Student: The target is halocyanin from Halobacteria: MGFAGCLGDDEIEGGTYGDWFRGANNFEGTVDRTGESEVVVEVGSGNGLSYDPAAVRISIGTTVVWDWTGIGGRHDVVELDGAFESELYLEEGRHFTHTFEEPGVYKYVCTPHRTSGMKGAVQVVE

The starting nanobody, numbered sequentially along its chain, is: QVQLQESGGGLVQAGGSLRLSCAASGQFFEYITMGWFRQAPGKEREFVALISPDGGSTYYADSVQGRFTISRDNAETTVYLQMNSLKPEDTAVYYCAAVFGVDTTGEEYYDYWGQGTQVTVSS

In silico complex, binder last:
Amino acid sequence: MGFAGCLGDDEIEGGTYGDWFRGANNFEGTVDRTGESEVVVEVGSGNGLSYDPAAVRISIGTTVVWDWTGIGGRHDVVELDGAFESELYLEEGRHFTHTFEEPGVYKYVCTPHRTSGMKGAVQVVE
Amino acid sequence: QVQLQESGGGLVQAGGSLRLSCAASGQFFEYITMGWFRQAPGKEREFVALISPDGGSTYYADSVQGRFTISRDNAETTVYLQMNSLKPEDTAVYYCAAVFGVDTTGEEYYDYWGQGTQVTVSS
């Protein structure tokens, strides 16, 4: 498995995420999953230092399931303003979920890999 | 996901040399920072050396600077610690360790650890 993520900020500055995805490993835009009741995000995707998808758009009421691959060491899912926060996990598995009930943009990071470009976002729309 | 196995420890006289090896298994070795730590009897485990994933950066504890050299062979997925001018104070169990995505001397950040190999330096 090669290193395959986006190495730069491909989305224009001042958009939905501002400069949040500058330096992110695999951001290539927002994946639209509106209308789905459950959406899975891989934790430790690619070379182990990415969320996949990095950014996802969902409807109010959607549950996001974070599914650890077991690659890349310990990871967590920590929203910048405290809306949700997982523990650290090393093992593969679906260790964390969150049901989104308020519209907004929720930016999150892997705490140990913040400076390595392991960043994510959930955009929740009406 | 990463397994580490140290080898090369043993008994050596002060002033001598040993070379430790750490064989790694698992994917993505070229994305892993590798470190060596040691624990002497009755002491806390301490940082010895680290090497960045591409081998371009190394860092050493003050107590070993100039005597020890860390290196890596990514094709063989192996890390080495060349220990020269050994002193009785270097007697310890030596551990290799690995962490993704960060170069750090803090042992608490290392996710994968070997079982350790004993180095004994006699006077």

Tutor: All structures and binding effects here are computed, not measured.

Student: The first mutant is Y31→V/F100→N/D111→A. Nanobody Y31, in CDR1, touches target N47. In CDR3, F100 lies against G72 and makes a backbone hydrogen bond to H113, while D111 salt-bridges R74. Which way does predicted affinity move?

Tutor: Sharply downward, with no reliable pose. Two rings and a charge disappear together, so no single loss can be blamed.

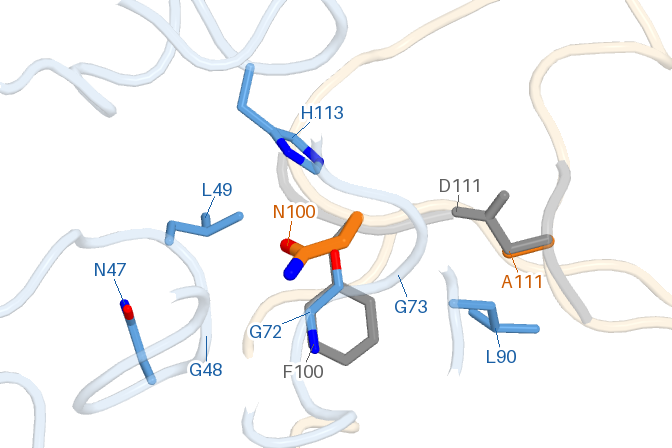
F100→N/D111→A overlaid on the earlier pose near G72, G73 and H113, with old side chains gray, new ones orange and target residues blue. In every panel, a dashed line is a polar contact in that particular model; the text goes by what most predictions agree on, which may be fewer bonds.

Student: Does F100→S alone, at the G72 contact, strengthen or weaken the modelled complex?

Tutor: It weakens it greatly, leaving the docking uncertain. Glycine has no side chain, so a ring can lie close against its backbone; serine is probably too small to provide that cover.

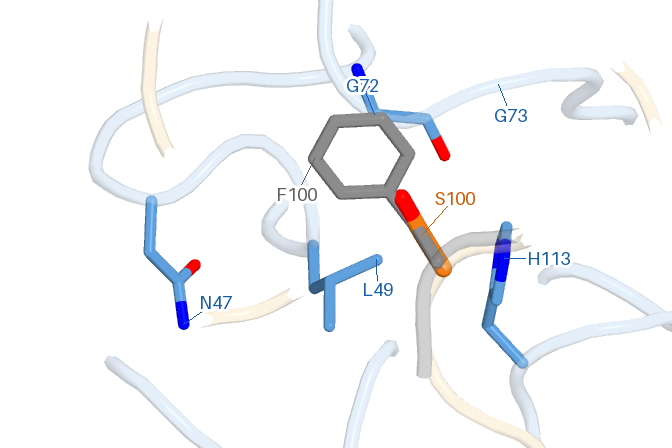
F100→S beside target G72 and H113.

Student: Nanobody F28, in CDR1, rests on N47 and I71, Y31 on N47, and Y110, in CDR3, grazes R74. Is F28→L/Y31→G/Y110→K predicted to be beneficial, detrimental or neutral?

Tutor: Strongly detrimental, and no convincing pose emerges. Losing both CDR1 rings may cost packing, and lysine may repel R74, but the effects cannot be separated.

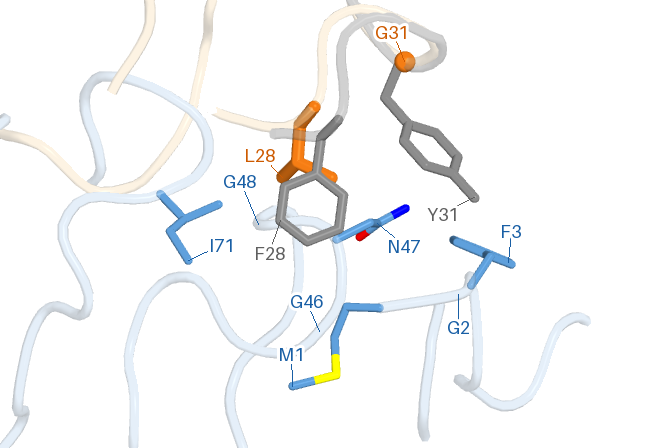
F28→L/Y31→G overlaid on the earlier pose near target N47 and I71.

Student: Does Y31→L/F100→M/Y109→R compromise predicted recognition? It changes the rings on N47 and G72, plus CDR3's Y109, which brushes R74.

Tutor: Yes, recognition suffers, and the binder's placement is uncertain. Flexible hydrophobic side chains may substitute poorly for flat rings, or the new arginine may repel R74.

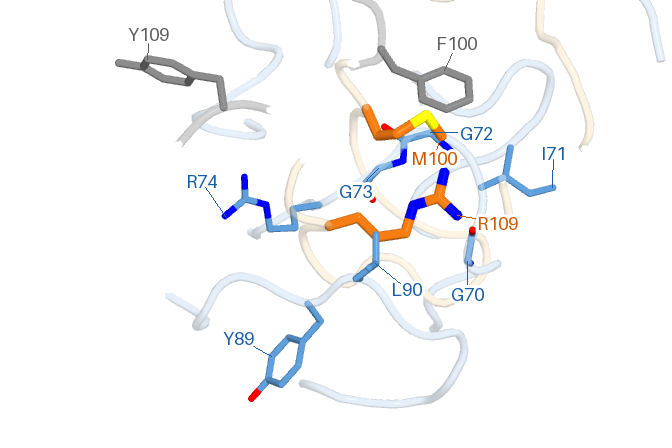
F100→M/Y109→R overlaid on the earlier pose near target G72 and R74.

Student: Where does F100→Y, again at G72 and H113, stand against the starting design in predicted binding?

Tutor: Ahead, so it becomes the current lead. Y100 keeps both contacts, and the nanobody's framework Q1 gains a hydrogen bond to the G70 backbone. The ring presumably preserves the packing, but the hydroxyl has no evident partner to explain the gain.

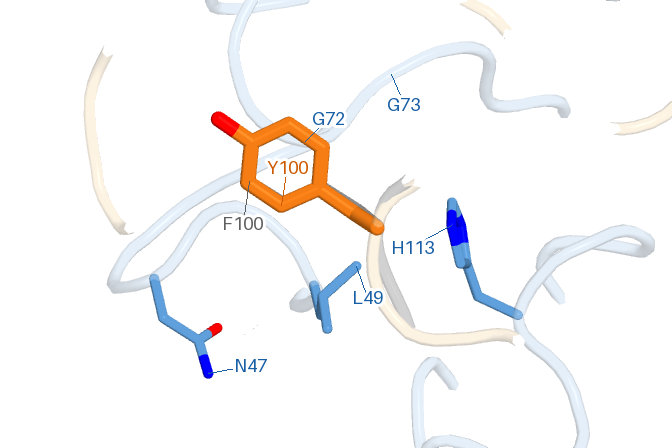
F100→Y beside target G72 and H113.

Student: What is the expected effect of F28→V, at the N47 and I71 contact?

Tutor: It should diminish binding relative to the current lead. V28 makes no consistent contact with the target, probably because valine cannot reach as far as the ring.

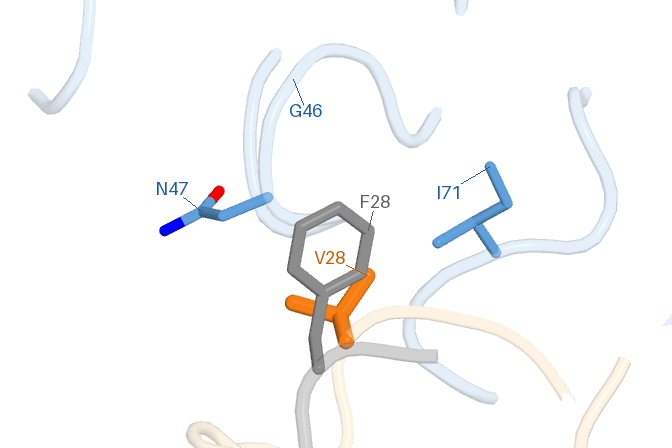
F28→V beside target N47 and I71.

Student: Y31→W/Y100→W/V102→P changes the rings on N47 and G72, plus CDR3's V102, which skims P112 and H113. Which way does predicted affinity go?

Tutor: Far downward, without a dependable pose. The tryptophans may be too bulky, or proline may distort CDR3.

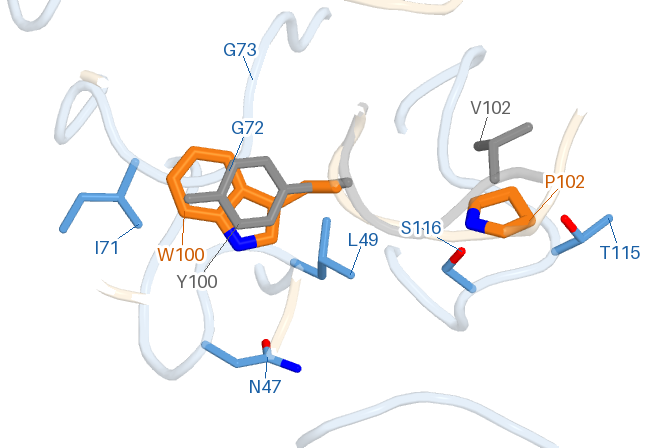
Y100→W/V102→P near target G72 and S116.

Student: Does Y31→F, at N47, strengthen or weaken the modelled complex?

Tutor: Neither, so the current lead keeps Y31. F31 still rests on N47, while F28 picks up G46 and Q1 loses its G70 bond. The hydroxyl at 31 appears dispensable.

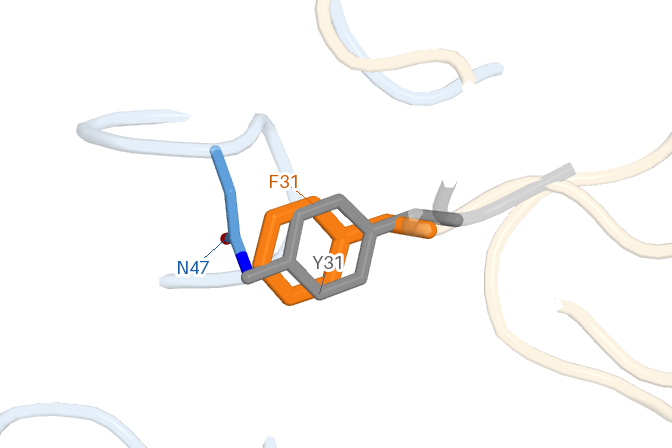
Y31→F beside target N47.

Student: Y110 only grazes R74. Which predicted label fits Y110→W: beneficial, detrimental or neutral?

Tutor: Detrimental. The larger ring makes no better contact with R74, and Q1's bond to G70 disappears. That bond also vanishes in the neutral Y31→F, so the contacts leave this decline unexplained.

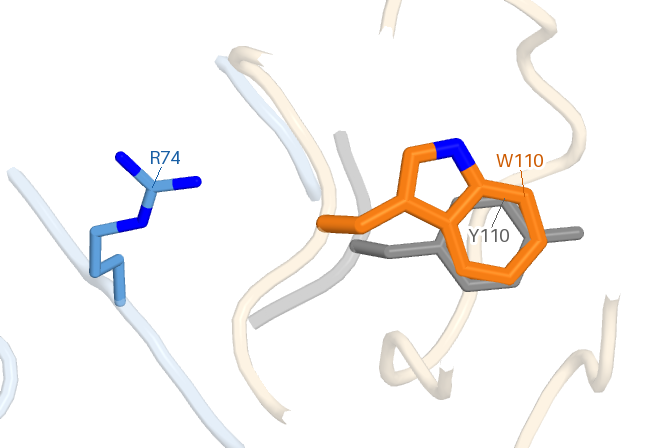
Y110→W beside target R74.

Student: In CDR3, the backbones of G101 and E108 hydrogen-bond to S116 and R74 respectively, and D111 pairs with R74. Does G101→A/E108→K/D111→N compromise predicted recognition?

Tutor: Yes, severely, and no clear pose remains. Removing two acids and adding a lysine near R74 plausibly spoils the charge match, though alanine may also constrain the loop.

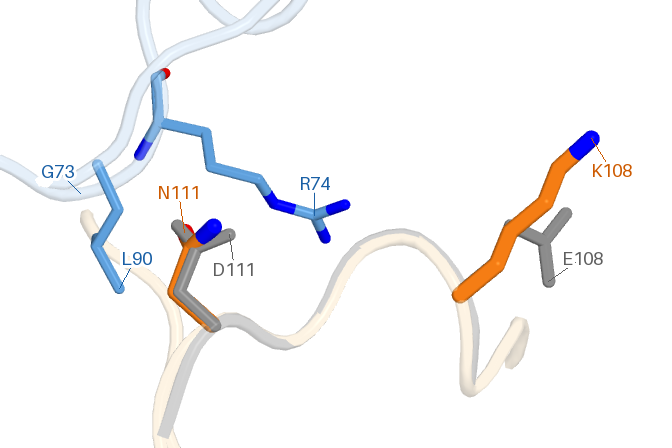
E108→K/D111→N overlaid on the earlier pose near target G73 and R74.

Student: Y112, in CDR3, sits against G73 and L90 and hydrogen-bonds to the G73 backbone. Where does Y112→F stand in predicted binding?

Tutor: Ahead, and it joins Y100 in the current lead. F112 keeps the packing without the hydrogen bond, while Q1 gains a bond to the L90 backbone. A less polar ring may suit the leucine better.

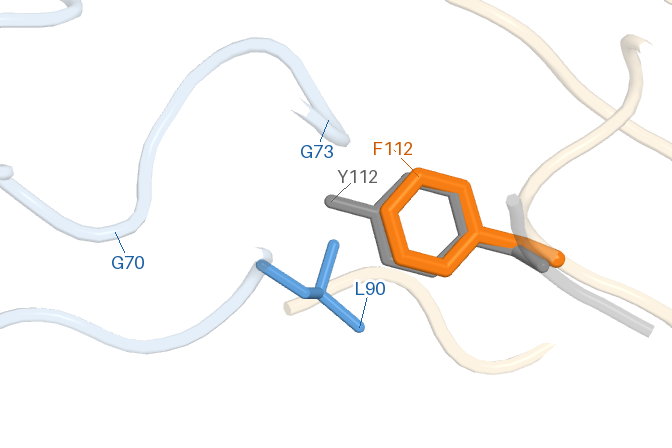
Y112→F beside target G73 and L90.

Student: G101 bonds to S116 through its backbone. What effect is expected from G101→D?

Tutor: Greatly diminished binding, with no trustworthy pose. In this sequence, the loop may not accommodate the added side chain or its charge.

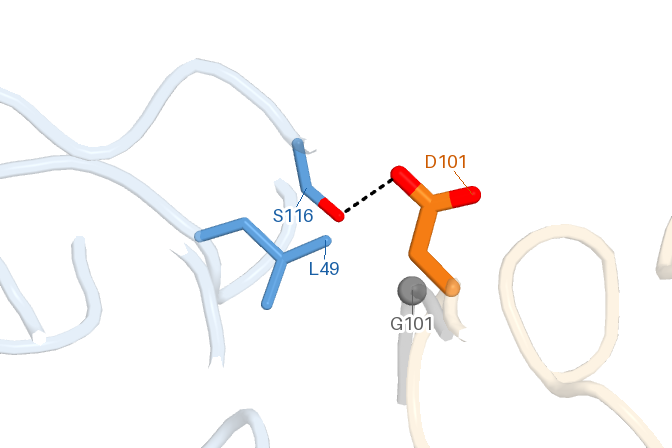
G101→D beside target L49 and S116.

Student: F28 now touches G46, N47 and I71, G101 bonds to S116, and Y109 brushes R74. Which way does predicted affinity move with F28→Y/G101→D/Y109→D?

Tutor: Upward, and all three replacements enter the current lead. Y28 retains the ring's contacts, and D109 remains marginal to R74. D101 keeps the backbone bond, adds another hydrogen bond to S116 and nestles against it.

Since G101→D alone is so damaging, its effect evidently depends on one or both companions. D109 might favor the positive R74 or alter the loop's shape, but neither companion is tested alone.

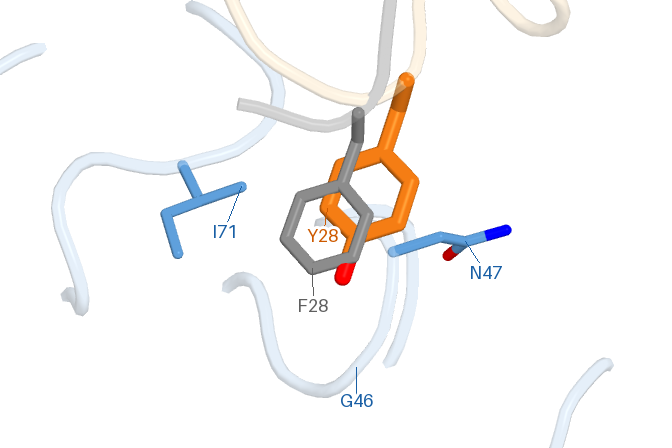
F28→Y beside target G46, N47 and I71.

Student: Does Y31→N, at N47, strengthen or weaken the modelled complex?

Tutor: It weakens it markedly, and the pose becomes unreliable. Given that phenylalanine is tolerated, the likely need is a ring against N47, which a small amide cannot supply.

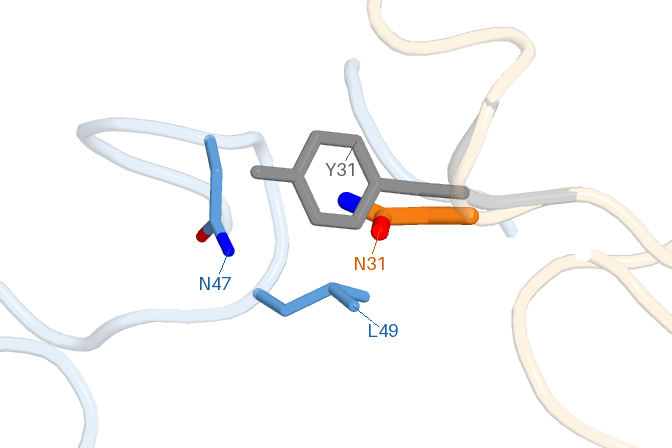
Y31→N beside target N47 and L49.

Student: D111 contacts G73 and R74, with both a salt bridge and a hydrogen bond to R74's backbone. Is D111→E predicted to be beneficial, detrimental or neutral?

Tutor: Strongly detrimental, with no credible pose. The charge is unchanged, so the extra methylene probably misplaces the carboxylate for that double interaction.

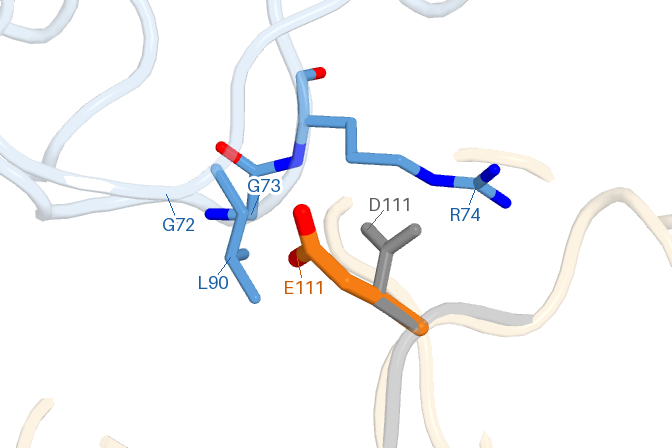
D111→E overlaid on the earlier pose near target G73 and R74.

Student: Which design is best overall?

Tutor: The one carrying F28→Y/F100→Y/G101→D/Y109→D/Y112→F. Its predicted binding far exceeds that of the starting design, though its interface is modelled with only moderate confidence. Its sequence is: QVQLQESGGGLVQAGGSLRLSCAASGQYFEYITMGWFRQAPGKEREFVALISPDGGSTYYADSVQGRFTISRDNAETTVYLQMNSLKPEDTAVYYCAAVYDVDTTGEEDYDFWGQGTQVTVSS

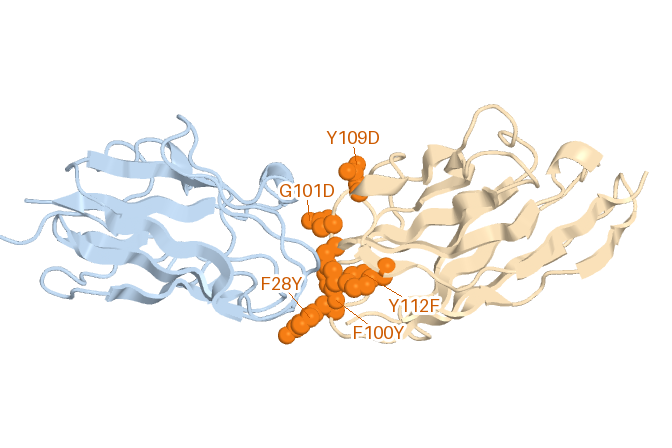
The final complex, with the target pale blue, the nanobody pale orange and the changed side chains as orange spheres.

Student: What does this target want from a binder?

Tutor: The predictions favor aromatic rings against its glycine-rich loops: Y28 on G46, N47 and I71, tyrosine or phenylalanine at 31 on N47, Y100 on G72, and F112 on G73 and L90.

They also favor aspartate specifically at 111, holding R74. Backbone hydrogen bonds from nanobody positions 100, 101 and 108 reach H113, S116 and R74, while Q1 bonds to the G70 and G73 backbones. D101 is favored only as part of the combination with Y28 and D109.

They argue against small side chains at 28, 31 or 100, glutamate at 111 and tryptophan at 110. Positive charges near R74 also look unfavorable, though that evidence comes only from combined replacements.